Biochemist: A loop tryptophan stands out at this site on the Fido domain-containing protein from Clostridium muellerianum. We start with a 63-residue minibinder.

Target: MKGKVYCEVLKEYKVPSSNDEKAIYLVRYGYVDWYRDGNKRLAVYILMQYNSRIKYINPAHLLVEKDKNGRSDFSRVMKMIGLLMREFKLSDRTK

Starting binder: MSDEELVAFFEFFIPQAVFLSGSKEAAKKVLANFKSIARALGKDADKLLARLKKIYEEERAKL

Predicted structure:
């Protein structure tokens, strides 16, 4: 039985895109069923929102061009992912 | 950022990338973005993609 891929969202950070003032990266932690098999898994993922509408099949493109403060869309999104990893203890990687 | 850290970072997104691979355009964009990130960090993008390809194929083999 096939259901929704993107299920309950536990936490979301919004990062405006530097390339398009109407585009937002949605940096999420929550339940997903990637294979529509009813087996929901917790995941970190990124969705693109355009004009307040989520375009689920449009992959996020994390721009690497640095602004005048030395930050990129990539670095801003990485910061949000770091916050999720810390809050939800998603990494037990090396100290 | 080490090569291992960058690969681990992209591992978070491998299941989403497999899901999106039903669209060749989306798959190409994901790959292109990883290459641009790796290059911006001074990495050998092709070498890192070879490491990720194995992980991607393992994930794709799941039901």
């Amino acid at each position: 039985m096939k259901g929704k891929v993107y299920c309950e969202v536990l936490k979301e950070y919004k990062v405006p895109s530097s390339n398009d003032e109407k585009a937002i990266y949605l940096v999420r932690y929550g339940y997903v069923d990637w294979y529509r098999d009813g087996n929901k898994r917790l995941a970190v993922y990124i969705l693109m929102q355009y004009n307040s509408r989520i375009k689920y099949i449009n992959p996020a493109h994390l721009l690497v061009e640095k602004d005048k403060n030395g930050r990129s869309d990539f670095s801003r999104v990485m910061k949000m992912i770091g916050l999720l990893m810390r809050e939800f203890k998603l990494s037990d990687r090396t100290k | 950022m080490s090569d291992e850290e960058l690969v681990a970072f992209f591992e978070f997104f491998i299941p989403q990338a497999v899901f999106l691979s039903g669209s060749k355009e989306a798959a190409k964009k994901v790959l292109a973005n990883f290459k641009s990130i790796a290059r911006a960090l001074g990495k050998d993008a092709d070498k890192l993609l070879a490491r990720l390809k194995k992980i991607y194929e393992e994930e794709r083999a799941k039901l």

How do they meet?

Structural biologist: The binder's first helix lies against that tryptophan, W34, and a hydrophobic patch formed by the target's V44–I46 strand and the helix bearing F74, M78 and I81. Its second helix follows the target loop from P59 to V64. All structures and outcomes here are computed, with no affinity measured.

Biochemist: What does F13I do in the binder's first helix?

Structural biologist: It is predicted to be strongly deleterious. F13 rests against target V44, Y45, I46 and I81, whereas the candidate has no reliable placement. A shorter, beta-branched side chain may fill that space poorly.

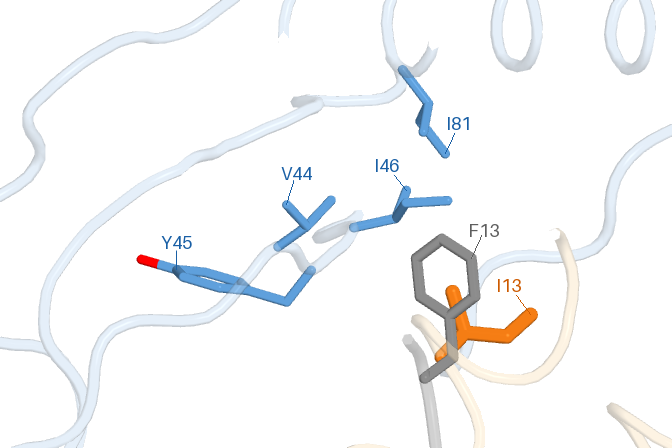
F13I beside target V44, Y45, I46 and I81, with the old side chain gray, the new one orange and target residues blue. In every panel, a dashed line is a polar contact in that particular model; some don't hold up in repeat predictions, and the text doesn't count them.

Biochemist: And I37Y, in the second helix?

Structural biologist: The prediction is deleterious. Tyrosine keeps isoleucine's contacts with target L62, V64 and F74 and adds a hydrogen bond to the L62 backbone. However, binder F13 loses target Y45 and I81, and binder A26 loses target P59, suggesting that the larger ring unsettles its surroundings.

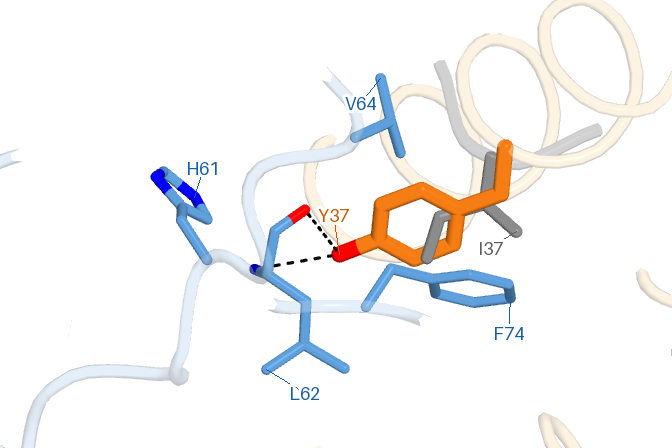
I37Y with target H61, L62, V64 and F74.

Biochemist: What about F12L, in the first helix?

Structural biologist: This is predicted to be beneficial and becomes the working design. Phenylalanine leans on target V44 and M85, while leucine only grazes those and I81. The contacts don't explain the gain, though less bulk may let the helix settle.

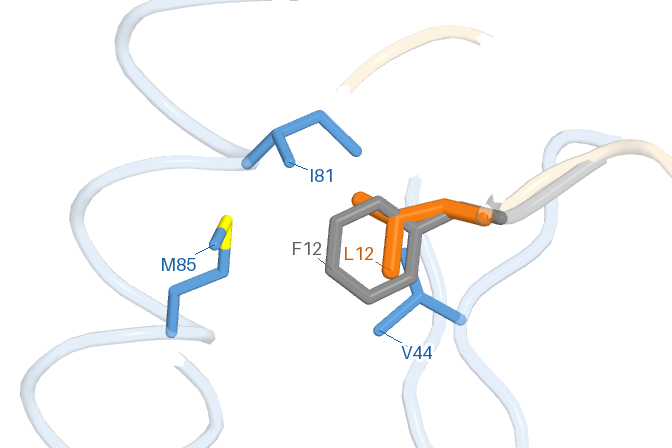
F12L near target V44, I81 and M85.

Biochemist: How does F9A fare, a turn earlier?

Structural biologist: It is predicted to be deleterious. The ring spans target F74, M78 and I81, but alanine reaches only M78, which binder M1 also stops touching. That probably leaves a hydrophobic patch poorly covered.

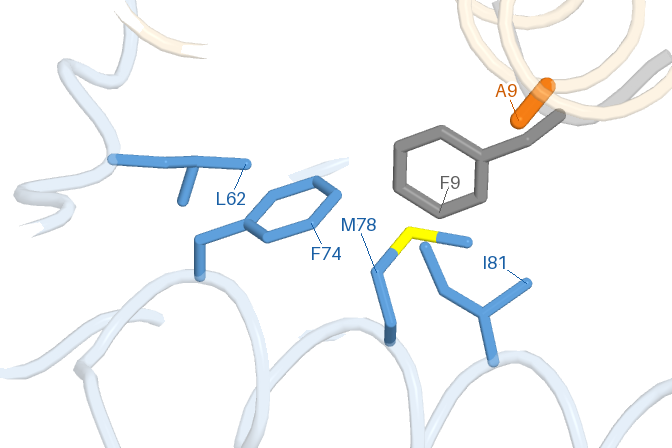
F9A with target L62, F74, M78 and I81.

Biochemist: Does S36E change anything in the second helix?

Structural biologist: The prediction is neutral, so serine stays. It just brushes target H61 and V64, whereas glutamate hydrogen-bonds to H61 and rests against V64. Such a bond may merely replace bonds to water.

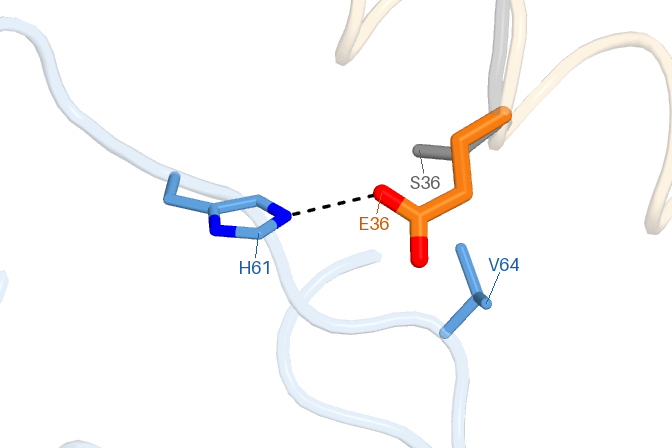
S36E beside target H61 and V64.

Biochemist: Suppose V18I in the first helix comes with A26S in the second?

Structural biologist: Together they are predicted to be deleterious. Valine touches target Y35, but isoleucine finds no stable partner, and serine sits more loosely against target P59 than alanine does. Either loss of nonpolar contact could be responsible.

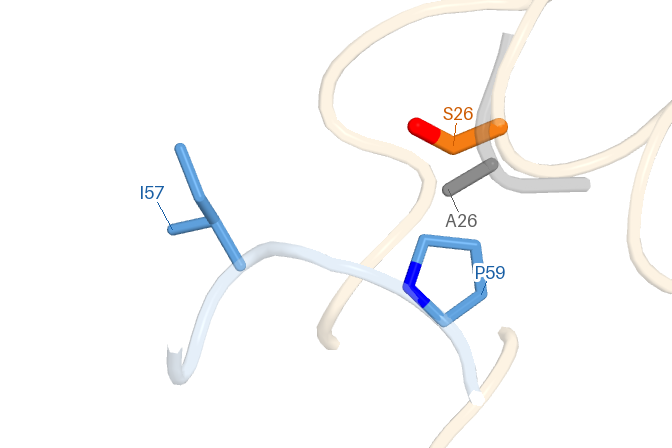
A26S near target I57 and P59.

Biochemist: What happens with Q16W, in the first helix?

Structural biologist: A strongly deleterious effect is predicted. Glutamine lies against target W34 and hydrogen-bonds to the target's I46 backbone; with tryptophan, no dependable binding arrangement emerges. The rigid indole probably cannot reproduce that polar fit.

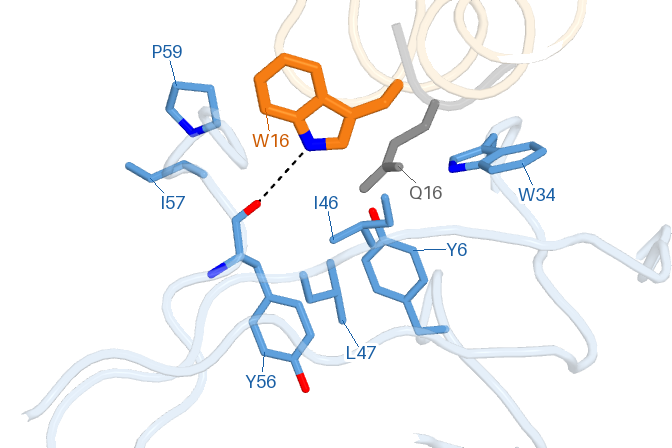
Q16W among target Y6, W34, I46, L47, Y56, I57 and P59.

Biochemist: And F13L with I37V?

Structural biologist: That pair is predicted to be deleterious. Leucine retains target V44, Y45 and I46 but loses I81, while valine retains target V64 and F74 but loses L62. Binder F9 also leaves target F74. Both side chains shrink, plausibly loosening the interface, but their effects can't be separated.

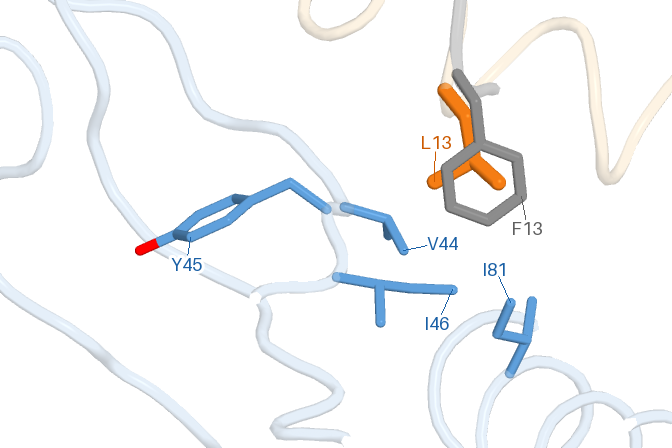
F13L with target V44, Y45, I46 and I81.

Biochemist: What about Q16L with N33M, in the first and second helices?

Structural biologist: This candidate is predicted to be strongly deleterious, and its placement is uncertain. Q16 hydrogen-bonds to the target backbone at I46, and N33 does so at L62 while also touching H61. Neither replacement side chain can make those bonds, a likely cost, though I can't apportion it.

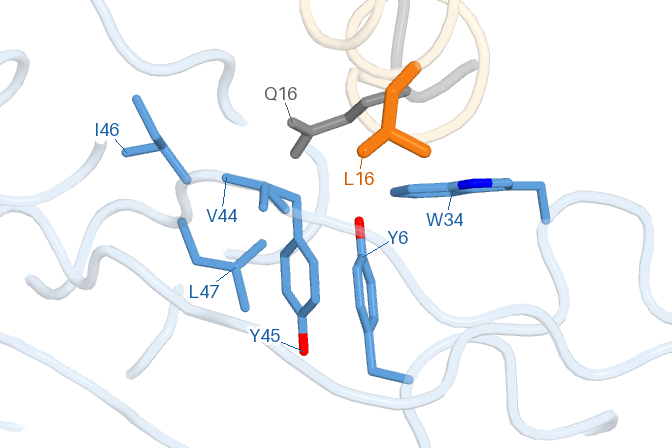
Q16L laid onto the earlier design's pose, near target Y6, W34 and V44–L47.

Biochemist: How is L41E received in the second helix?

Structural biologist: It is predicted to be neutral, and leucine remains. Both side chains touch target F74, and the candidate adds contacts from binder L12 and Q16 to target M85 and Y45, respectively. Glutamate's methylenes may supply enough nonpolar surface here.

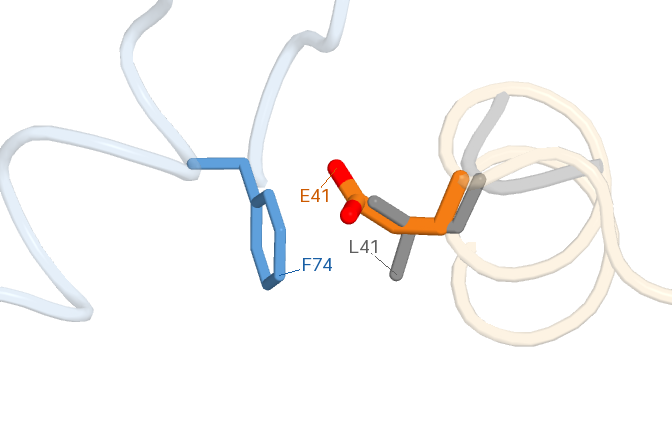
L41E beside target F74.

Biochemist: And Q16F with L63M, at the binder's tail?

Structural biologist: The predicted effect is strongly deleterious, with no trustworthy placement. Originally, L63 touches target Y35 and Q16 bonds to the target's I46 backbone. Phenylalanine cannot make that bond, and the Q16W result makes position 16 the likelier cause, without excluding the tail.

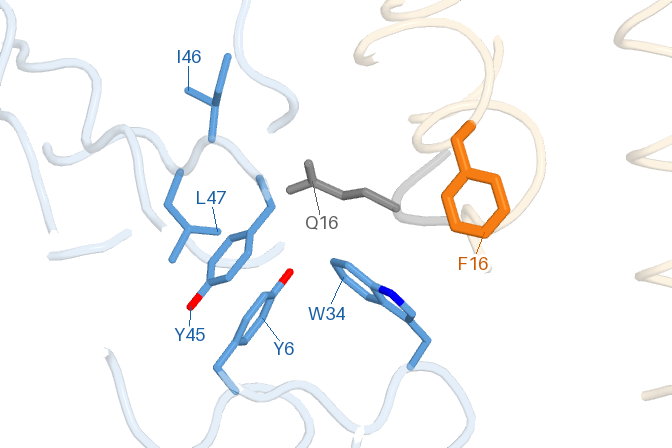
Q16F laid onto the earlier design's pose, near target Y6, W34, Y45, I46 and L47.

Biochemist: What do P15M and L20V do together in the first helix?

Structural biologist: They are predicted to be strongly beneficial, and both enter the working design. Proline touches target W34, while methionine reaches both W34 and Y35. Position 20 moves from target I57 and P59 to V5, Y6 and Y56.

The whole binder shifts: its F9 gains target I46 and L62 but loses F74, and its F13 trades target Y45 and I81 for A60. Flexible methionine suits aromatic surfaces, and removing proline may relax the helix, but neither substitution can be credited alone.

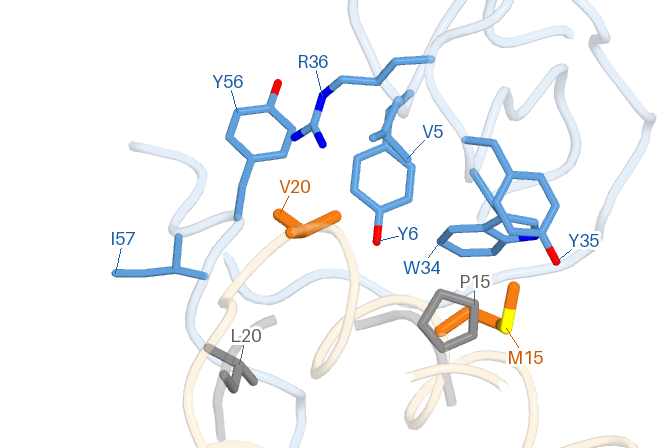
P15M and L20V, with the old binder laid onto the new pose, near target V5, Y6, W34, Y35, R36, Y56 and I57.

Biochemist: From there, what about V20I with its neighbor S21D?

Structural biologist: The combination is predicted to be deleterious. Isoleucine keeps valine's partners. Aspartate still touches target I57, but bonds to the target backbone at N58, where serine uses I57. Binder F19 also loses target W34. Added bulk or charge could be the cause.

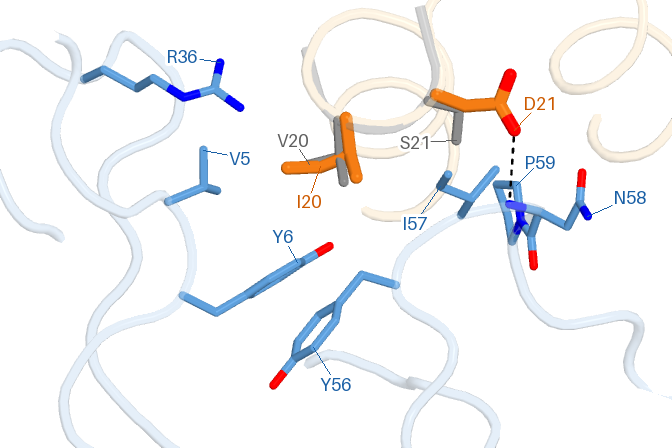
V20I and S21D with target V5, Y6, R36 and Y56–P59.

Biochemist: And S21A alone?

Structural biologist: Neutral is the prediction, so serine is retained. Alanine keeps the contact with target I57 without the backbone hydrogen bond, suggesting that this bond contributes little.

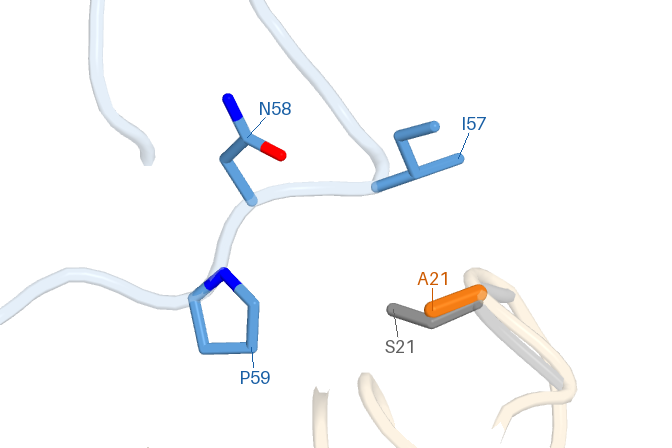
S21A near target I57, N58 and P59.

Biochemist: What does L12P do within the first helix?

Structural biologist: It is predicted to be beneficial and joins the working design. In the shifted arrangement, leucine only skims target W34, A43, V44 and Y45, while proline nestles against W34 and Y45. Proline often disrupts helices, but its compact ring may suit these aromatics, consistent with the earlier gain from reducing bulk here.

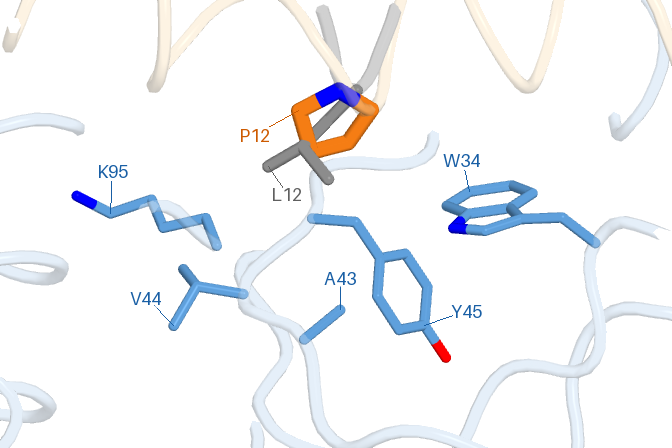
L12P with target W34, A43, V44, Y45 and K95.

Biochemist: And A8G, a turn before it?

Structural biologist: That is predicted to be neutral, so alanine stays. Glycine gives up alanine's contact with target T94, while binder F13 gains target L62. The methyl group appears dispensable.

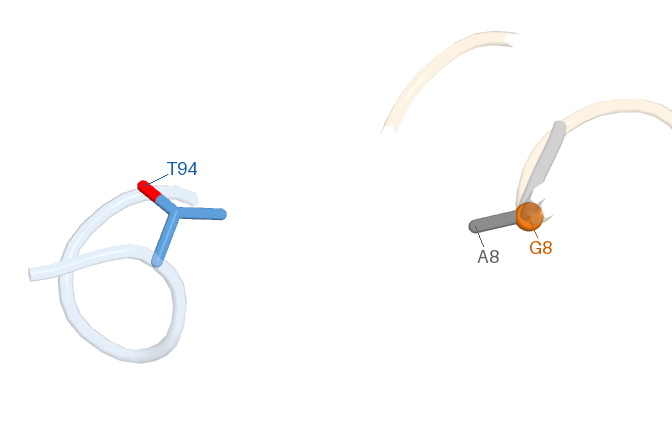
A8G beside target T94.

Biochemist: Which design comes out best overall?

Structural biologist: The one carrying F12P, P15M and L20V. It is predicted to be much better than the start, with a confidently modelled interface.

Final binder: MSDEELVAFFEPFIMQAVFVSGSKEAAKKVLANFKSIARALGKDADKLLARLKKIYEEERAKL

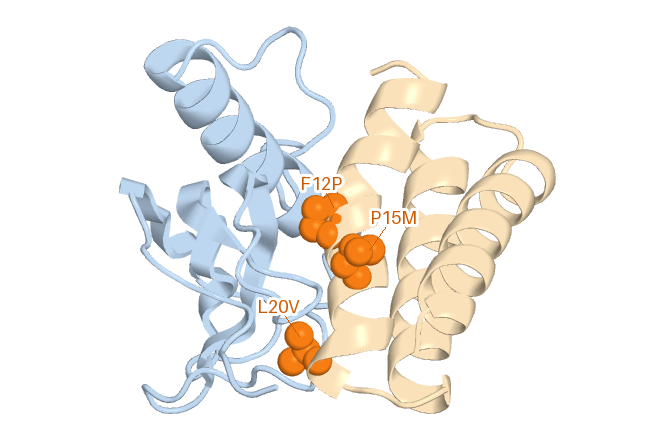
The final complex, with the target pale blue, the binder pale orange and side chains that differ from the start as orange spheres.

Biochemist: So what does this target want from a binder?

Structural biologist: The predictions favor large aromatics at binder positions 9 and 13, covering the hydrophobic surface around target I46, with F9 extending to F74, M78 and I81. They favor a compact residue at 12 against target W34 and Y45, and methionine at 15 paired with valine at 20, meeting target W34 and Y35, and V5, Y6, Y56 and I57, respectively. Mid-sized isoleucine suits position 37, beside target V64 and F74.

They also favor keeping binder Q16, whose side-chain amide finally bonds to the target's Y56 backbone. Binder N33 keeps its bond to the target's L62 backbone, though it is never changed alone. Binder positions 8, 21, 36 and 41 tolerate the substitutions tried singly.

The predictions argue against shrinking the binder's aromatics at 9 and 13, placing tyrosine at 37, or putting bulky hydrophobic side chains at 16, although those comparisons all precede the binder's shift.